# Designing a minibinder against adenylate kinase

The target is bacterial adenylate kinase: MPDLVCFVGCMGSGKDYQSKLLIENGFKLINIGDSLREMAWDILGWKPNNDEEYEEFKKKNLISCEGLIHQELSGRQFLQNLGTQAIRKRFPDFWIELWKNKVSKELSRGSNIVCSDIRFLKEVEVAINISSNAKIIFCNYKSERYNCTDKHESEQLAQKILSDGFNDLDLVSHQYIKALL

The starting binder is: FTDRIKKILKRDLTPSQARKFLARYNGDDDDDDDDDDDDEVFERFLKALLEAIKEFLDEFLFKK

Predicted structure:
């Protein structure tokens, strides 16, 4: 039975590092944000060639291909607003439903899947309903960019798991998740 | 970017999910008809999605 591994943790908690290790061992990365980014790149008519360009895009003020955007809005804010205000506000489960289908398809093909961007309890609920073999792993490595104090709703799940006494790389049981629902 | 978004929806979204999103977006009445073929469902949802994106881009590009 193929594995579905989902890392949950605050900003800078080592989720991407742990995901890279699994990818190096043959796991396929499928993140919830992949469809948002794909859509964003089509809208902008541009896409980053690597992780460094992507991080640079998120820090800089957005410049359209034709120079039409003149708001002081970062690439990060563009992605957040597209994903939340444009789409999830009107279609609440849009991103997670796309993710569910992509993951289910790859699991049925025998691929092992890793996801590193779980943020909401609904997303974990979907993950454990996709597969009884889904493994939810808490990340709490305190890198230099670690931040577990942000009040944004996307950080509340990781903060709840932390407050309940989980340690870095602990398995978060399906029973624990169901009790939060 | 319309054609690319349509490809994403056909690749990654089921007709049942599209019908659910349309029902919530348009109100309850559209979901009751349920006989539409998959291409019609995806075209209707694509239209609704593009309207949402256009509204966002208008607000994003123009300060008030």
């Amino acid at each position: 039975m193929p594995d579905l591994v989902c890392f949950v943790g605050c900003m800078g908690s080592g989720k991407d590092y742990q995901s890279k290790l699994l990818i190096e061992n043959g796991f396929k990365l499928i993140n919830i944000g992949d469809s948002l980014r794909e859509m964003a790149w089509d809208i902008l008519g541009w896409k980053p060639n690597n992780d460094e360009e992507y991080e640079e895009f998120k820090k800089k003020n957005l410049i359209s291909c034709e120079g039409l955007i003149h708001q002081e809005l970062s690439g990060r804010q563009f992605l957040q607003n597209l994903g939340t205000q444009a789409i999830r506000k009107r279609f609440p489960d849009f991103w997670i439903e796309l993710w569910k289908n992509k993951v289910s398809k790859e699991l049925s093909r025998g691929s092992n899947i890793v996801c590193s961007d779980i943020r909401f309890l609904k997303e974990v609920e979907v993950a454990i309903n996709i597969s009884s073999n889904a493994k939810i792993i808490f990340c709490n490595y305190k890198s230099e960019r670690y931040n577990c104090t942000d009040k944004h709703e996307s950080e509340q799940l990781a903060q709840k798991i932390l407050s309940d006494g989980f340690n870095d790389l602990d398995l978060v049981s399906h029973q624990y998740i169901k009790a939060l629902l | 970017f319309t054609d690319r978004i349509k490809k994403i929806l056909k690749r990654d979204l089921t007709p049942s999910q599209a019908r659910k999103f349309l029902a919530r977006y348009n109100g309850d009445d559209d979901d009751d008809d349920d006989d539409d073929d998959d291409d019609e469902v995806f075209e209707r949802f694509l239209k609704a999605l593009l309207e949402a994106i256009k509204e966002f881009l208008d607000e994003f590009l123009f300060k008030k």

All structures and binding outcomes here are computer predictions, not laboratory measurements.

## The binder's N-terminal end

The first candidate carries I8R. In the starting design, our initial baseline, Ile8 of binder helix 1 rests against the target's Glu38. Once I8R is in the sequence, predicted affinity is higher. Arg8 keeps that contact and forms salt bridges with target Glu38 and Asp42, although binder Arg11 loses its own bridge to Glu38. A long, positive side chain probably suits this acidic surface better than a hydrocarbon does. I8R joins the baseline.

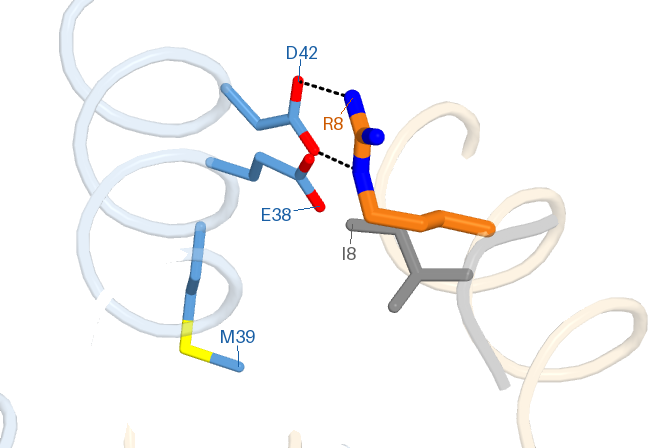
I8R beside target Glu38, Met39 and Asp42, with the old side chain in gray, the new one in orange and target residues in blue. Dashes in these pictures mark polar contacts in a single prediction; the text goes by what most predictions agree on, which may be fewer bonds.

F1M changes the binder's first residue, a phenylalanine touching target Ile43. Predicted binding moves in neither direction. Methionine reaches both Ile43 and Asp42, so a flexible hydrophobic chain seems to serve as well as a ring. Phe1 stays.

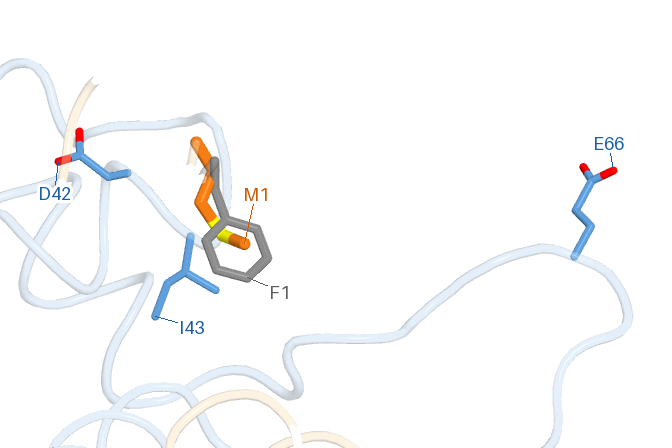
F1M with target Asp42, Ile43 and Glu66.

## Helix 3 and its surroundings

Next comes R4A+L49F. Binder Arg4 lies against target Asp42 and hydrogen-bonds to its backbone, while Leu49, in helix 3, meets target Ile87, Phe91 and Phe94. Relative to the baseline, predicted binding deteriorates. Ala4 still touches Asp42 but loses the hydrogen bond, and Phe49 extends to target Met39. The missing bond or crowding by the ring could be responsible, and neither edit is kept.

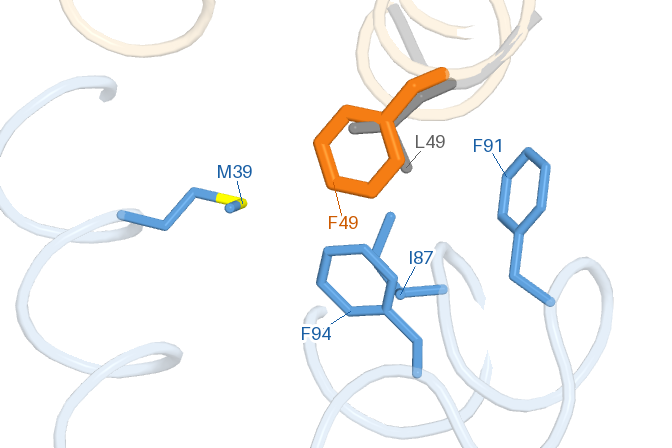
L49F among target Met39, Ile87, Phe91 and Phe94.

In A52V+F62Y, the binder gives up Ala52, which contacts target Arg90, and Phe62, a loop residue that grazes target Gln71. With these edits in place, affinity is predicted to be higher. Val52 touches target Ala86 and Phe91 as well as Arg90, whereas Tyr62 finds no lasting partner. Fuller packing by valine is the likelier explanation, though the edits are not tested separately. Both enter the baseline.

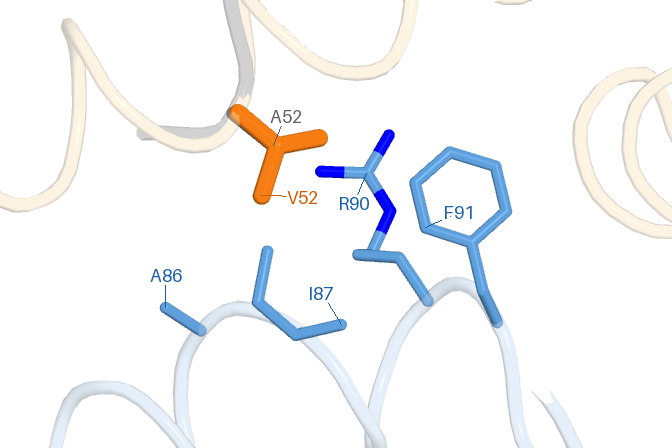
A52V with target Ala86, Ile87, Arg90 and Phe91.

D39E alters a residue of binder helix 3 that has no persistent contact with the target. The predicted direction of binding is flat. Glutamate makes no lasting contact either, and lengthening an acid away from the interface would be expected to matter little. Asp39 remains.

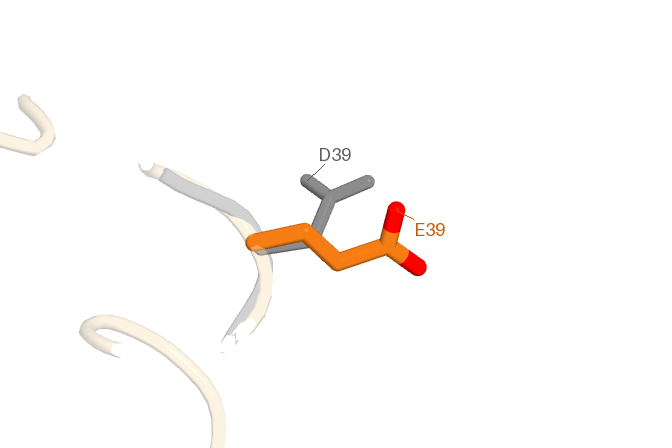
D39E, with no target residue close enough to be drawn.

## The rim of the interface

R24Q replaces an arginine in binder helix 2 that only brushes target Pro92. Against the baseline, predicted binding improves. Gln24 settles onto Pro92 and hydrogen-bonds to target Asp93. Arginine might seem the natural partner for an aspartate, but the shorter amide apparently fits this loop better: geometry matters alongside charge. R24Q is carried forward.

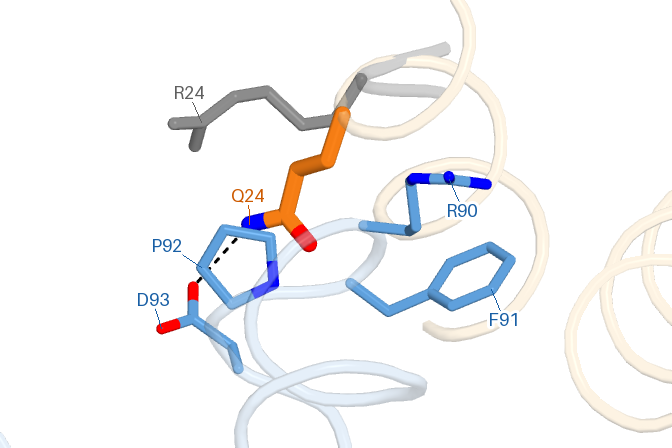
R24Q beside target Arg90, Phe91, Pro92 and Asp93.

L61V shortens a leucine at the end of binder helix 3 that has only slight contact with target Leu68. Once it is in the sequence, predicted affinity is about the same. Val61 meets target Ile69 and Phe78, but binder Leu57 and Phe60 lose Phe78, and Phe60 also loses target Leu73. The gains and losses plausibly cancel. Leu61 is retained.

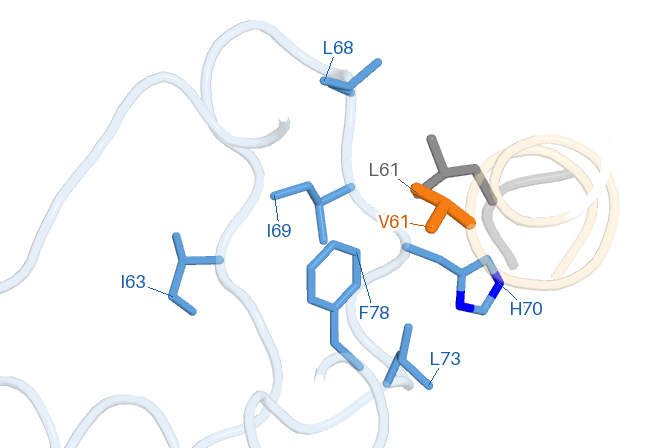
L61V near target Leu68, Ile69, Leu73 and Phe78.

D12E lengthens binder Asp12, which makes a backbone hydrogen bond to target Asn101 and sits near the similarly charged target Glu38. The prediction for binding points neither up nor down. Glu12 keeps both features and adds a salt bridge to target Lys102. That bridge may be worth little because water competes for exposed charges. The baseline keeps Asp12.

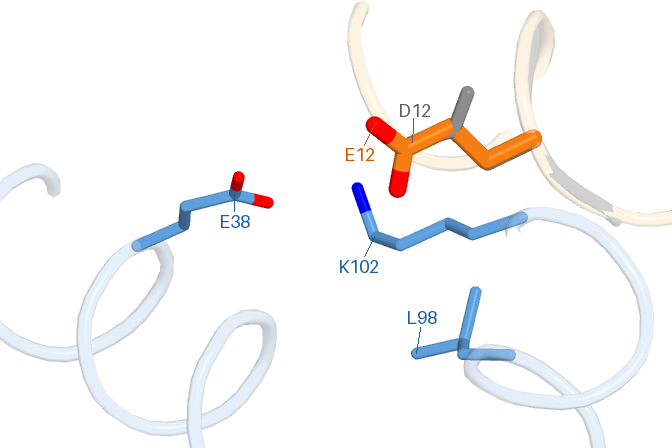
D12E with target Glu38, Leu98 and Lys102.

## Helix 1 and the acidic face

R8F+L49F replaces binder Arg8, salt-bridged to target Glu38 and Asp42, and Leu49, now touching target Phe91 and Phe94. Compared with the baseline, binding is predicted to deteriorate. Phe8 spreads over target Ser35, Glu38, Met39 and Leu98, and Phe49 adds Met39 and Ile87. Arg8's salt bridges are gone, however, even though binder Arg11 regains its bridge to Glu38. Losing them is a plausible cause, but L49F also appeared in an earlier unfavorable pair and may contribute. Both edits are dropped.

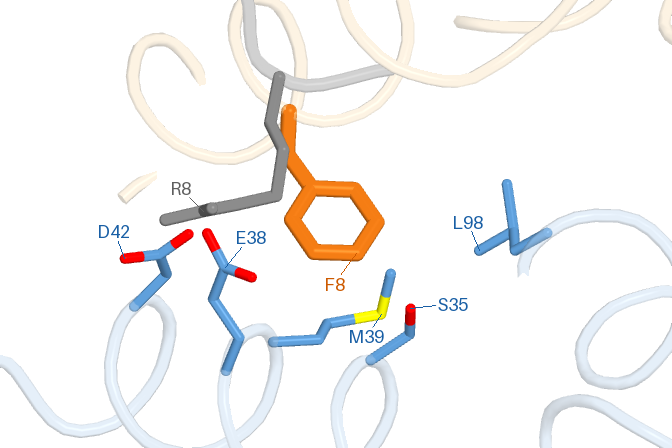
R8F with target Ser35, Glu38, Met39, Asp42 and Leu98.

F1M+D28E revisits binder Phe1, on target Ile43, and changes Asp28, a loop residue without a regular target partner. With both in the sequence, predicted affinity is essentially unchanged. Met1 preserves the Ile43 contact and Glu28 stays unengaged, consistent with position 1 accepting either hydrophobic side chain. Neither edit is adopted.

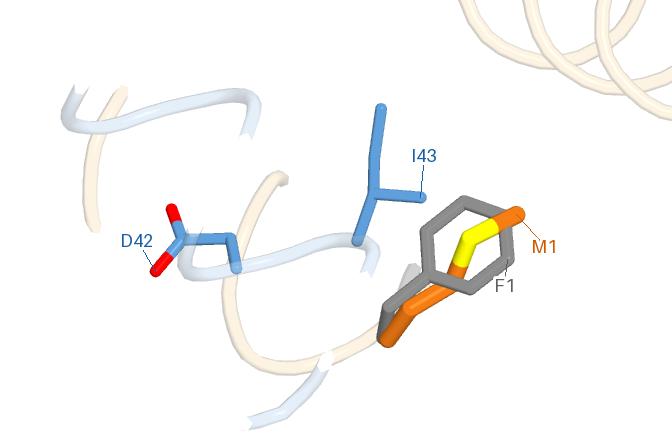
F1M beside target Asp42 and Ile43.

I5M+D12H changes binder Ile5, which leans on target Asp42, and Asp12, with its backbone bond to target Asn101 and its proximity to Glu38. Predicted binding moves sharply downward. Met5 contacts target Met39 instead, while His12 keeps the backbone bond and touches target Lys102. Farther away, binder Gln24 loses its hydrogen bond to target Asp93. The binder may be seated differently, but these contacts do not explain so large a drop or show which edit causes it. The baseline stands.

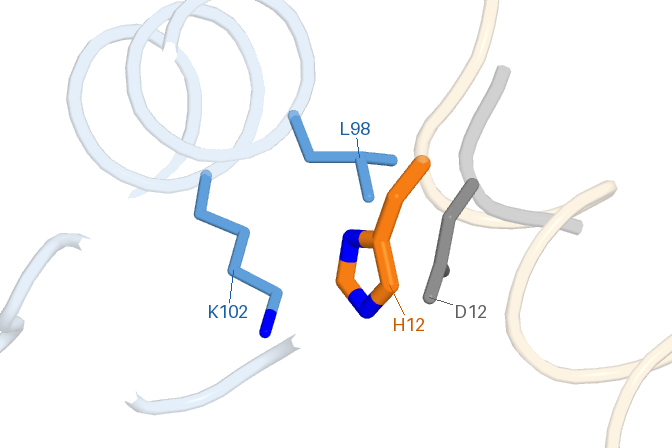
D12H with target Leu98 and Lys102.

## Hydrophobic contacts across the binder

L49M+L61F exchanges binder Leu49, against target Phe91 and Phe94, and Leu61, which skims target Leu68. Relative to the baseline, predicted binding holds about level. Met49 adds target Ile87, and Phe61 reaches target Leu62, Ile63 and Phe78, while binder Leu9 loses target Leu98. Touching more residues need not mean a better fit, although opposing effects could be hidden in the pair. Both leucines stay.

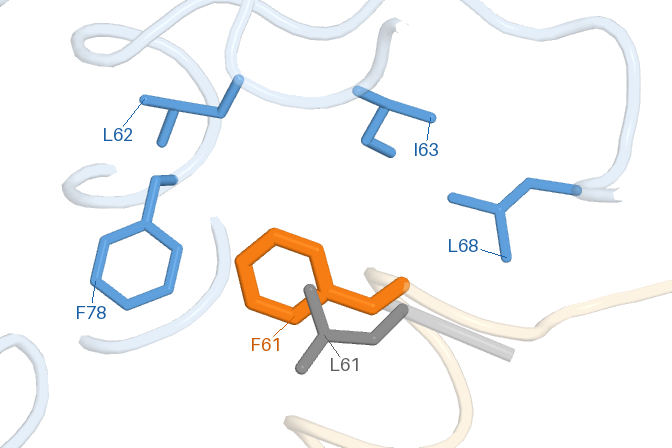
L61F with target Leu62, Ile63, Leu68 and Phe78.

F21L removes a ring from binder helix 2 that lies against target Phe91, Asp93, Phe94 and Glu97. Once F21L is in place, expected affinity is much the same. Leu21 keeps all of these but Glu97, with which binder Gln17 gains further contact. The site seems to need hydrophobic bulk more than an aromatic ring. Phe21 is kept.

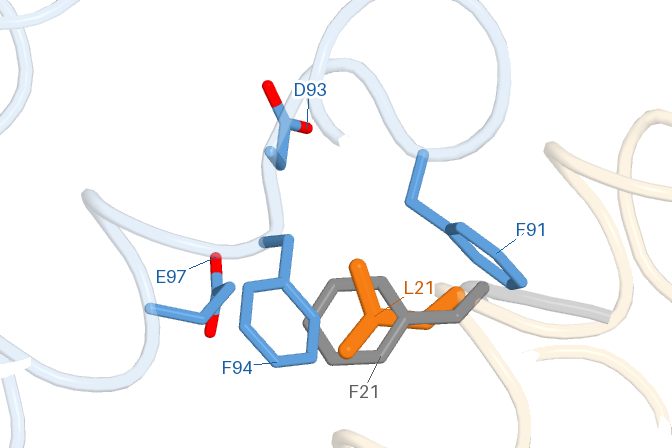
F21L against target Phe91, Asp93, Phe94 and Glu97.

I5V trims binder Ile5 where it meets target Asp42. Predicted binding shows no clear direction. Val5 only just reaches target Asp42 and Ile43, which suggests that isoleucine's extra carbon contributes little. Whether methionine alone would be tolerated remains open. Ile5 stays in the baseline.

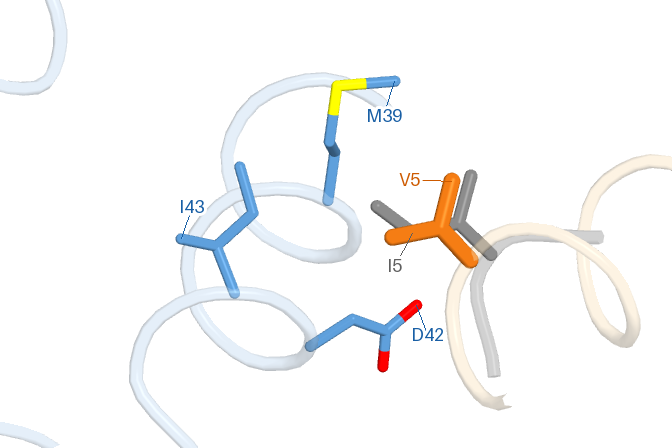
I5V near target Met39, Asp42 and Ile43.

Y62N replaces binder Tyr62, which by now lightly touches target Leu68. Against the baseline, binding is predicted to remain about the same. Asn62 has no consistent contact, so the ring appears dispensable. This supports, without proving, the idea that valine drove the gain from A52V+F62Y. Tyr62 is retained.

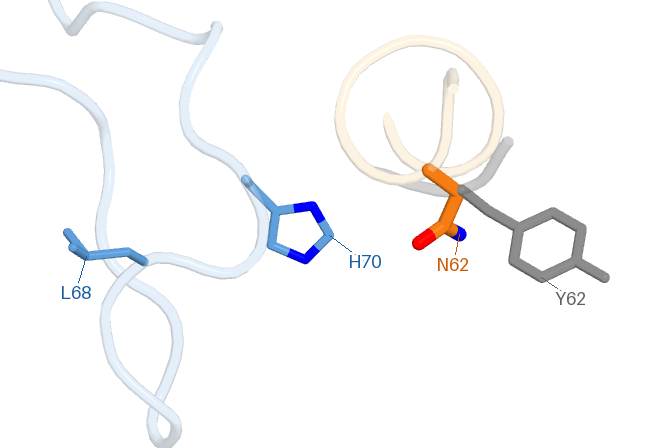
Y62N near target Leu68 and His70.

## The interface as a whole

The best design carries I8R+R24Q+A52V+F62Y. It is predicted to bind far better than the start, and its interface is modelled with confidence.

Its sequence is: FTDRIKKRLKRDLTPSQARKFLAQYNGDDDDDDDDDDDDEVFERFLKALLEVIKEFLDEFLYKK

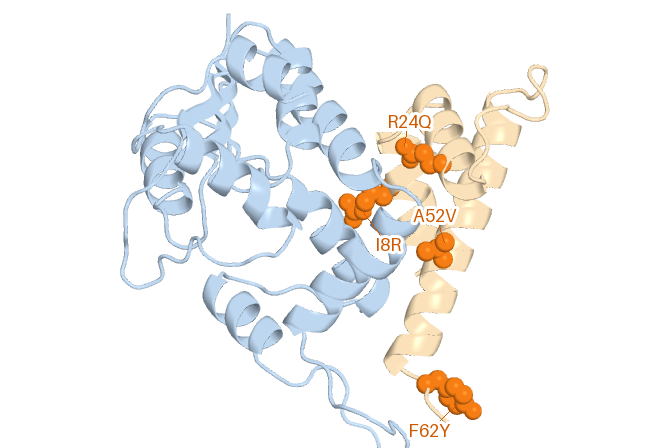
The whole final complex, with the target in pale blue, the binder in pale orange and side chains that differ from the start as orange spheres.

The predictions favor a hydrophobic center with well-placed polar groups around it. Binder Leu9, Phe21, Phe45 and Leu49 cover the target's Phe91 and Phe94 patch, with leucine also acceptable at 21. Valine at 52 fits against target Ala86, Arg90 and Phe91. Binder Ile53, Phe56, Leu57 and Phe60 continue the hydrophobic surface toward target Ile43, Leu82 and Phe78, though these positions were never varied.

Around this center, the models favor arginine at binder position 8, facing target Glu38 and Asp42, and glutamine at 24, beside target Pro92 and Asp93. Binder Arg4 bonds to the backbone of target Asp42, and the untested Lys20 and Glu55 form salt bridges with target Asp93 and Glu97, and with Arg90, respectively. Binder positions 1, 28, 39, 61 and 62 tolerate the substitutions tried, with no predicted benefit shown from changing them alone.

The predictions argue most strongly against I5M+D12H, and also against L49F paired with the loss of either Arg4 or Arg8, although no single edit in these pairs can be blamed. They favor keeping the arginines at the acidic face and choosing side chains for fit, since extra bulk and extra contacts often bring no predicted gain.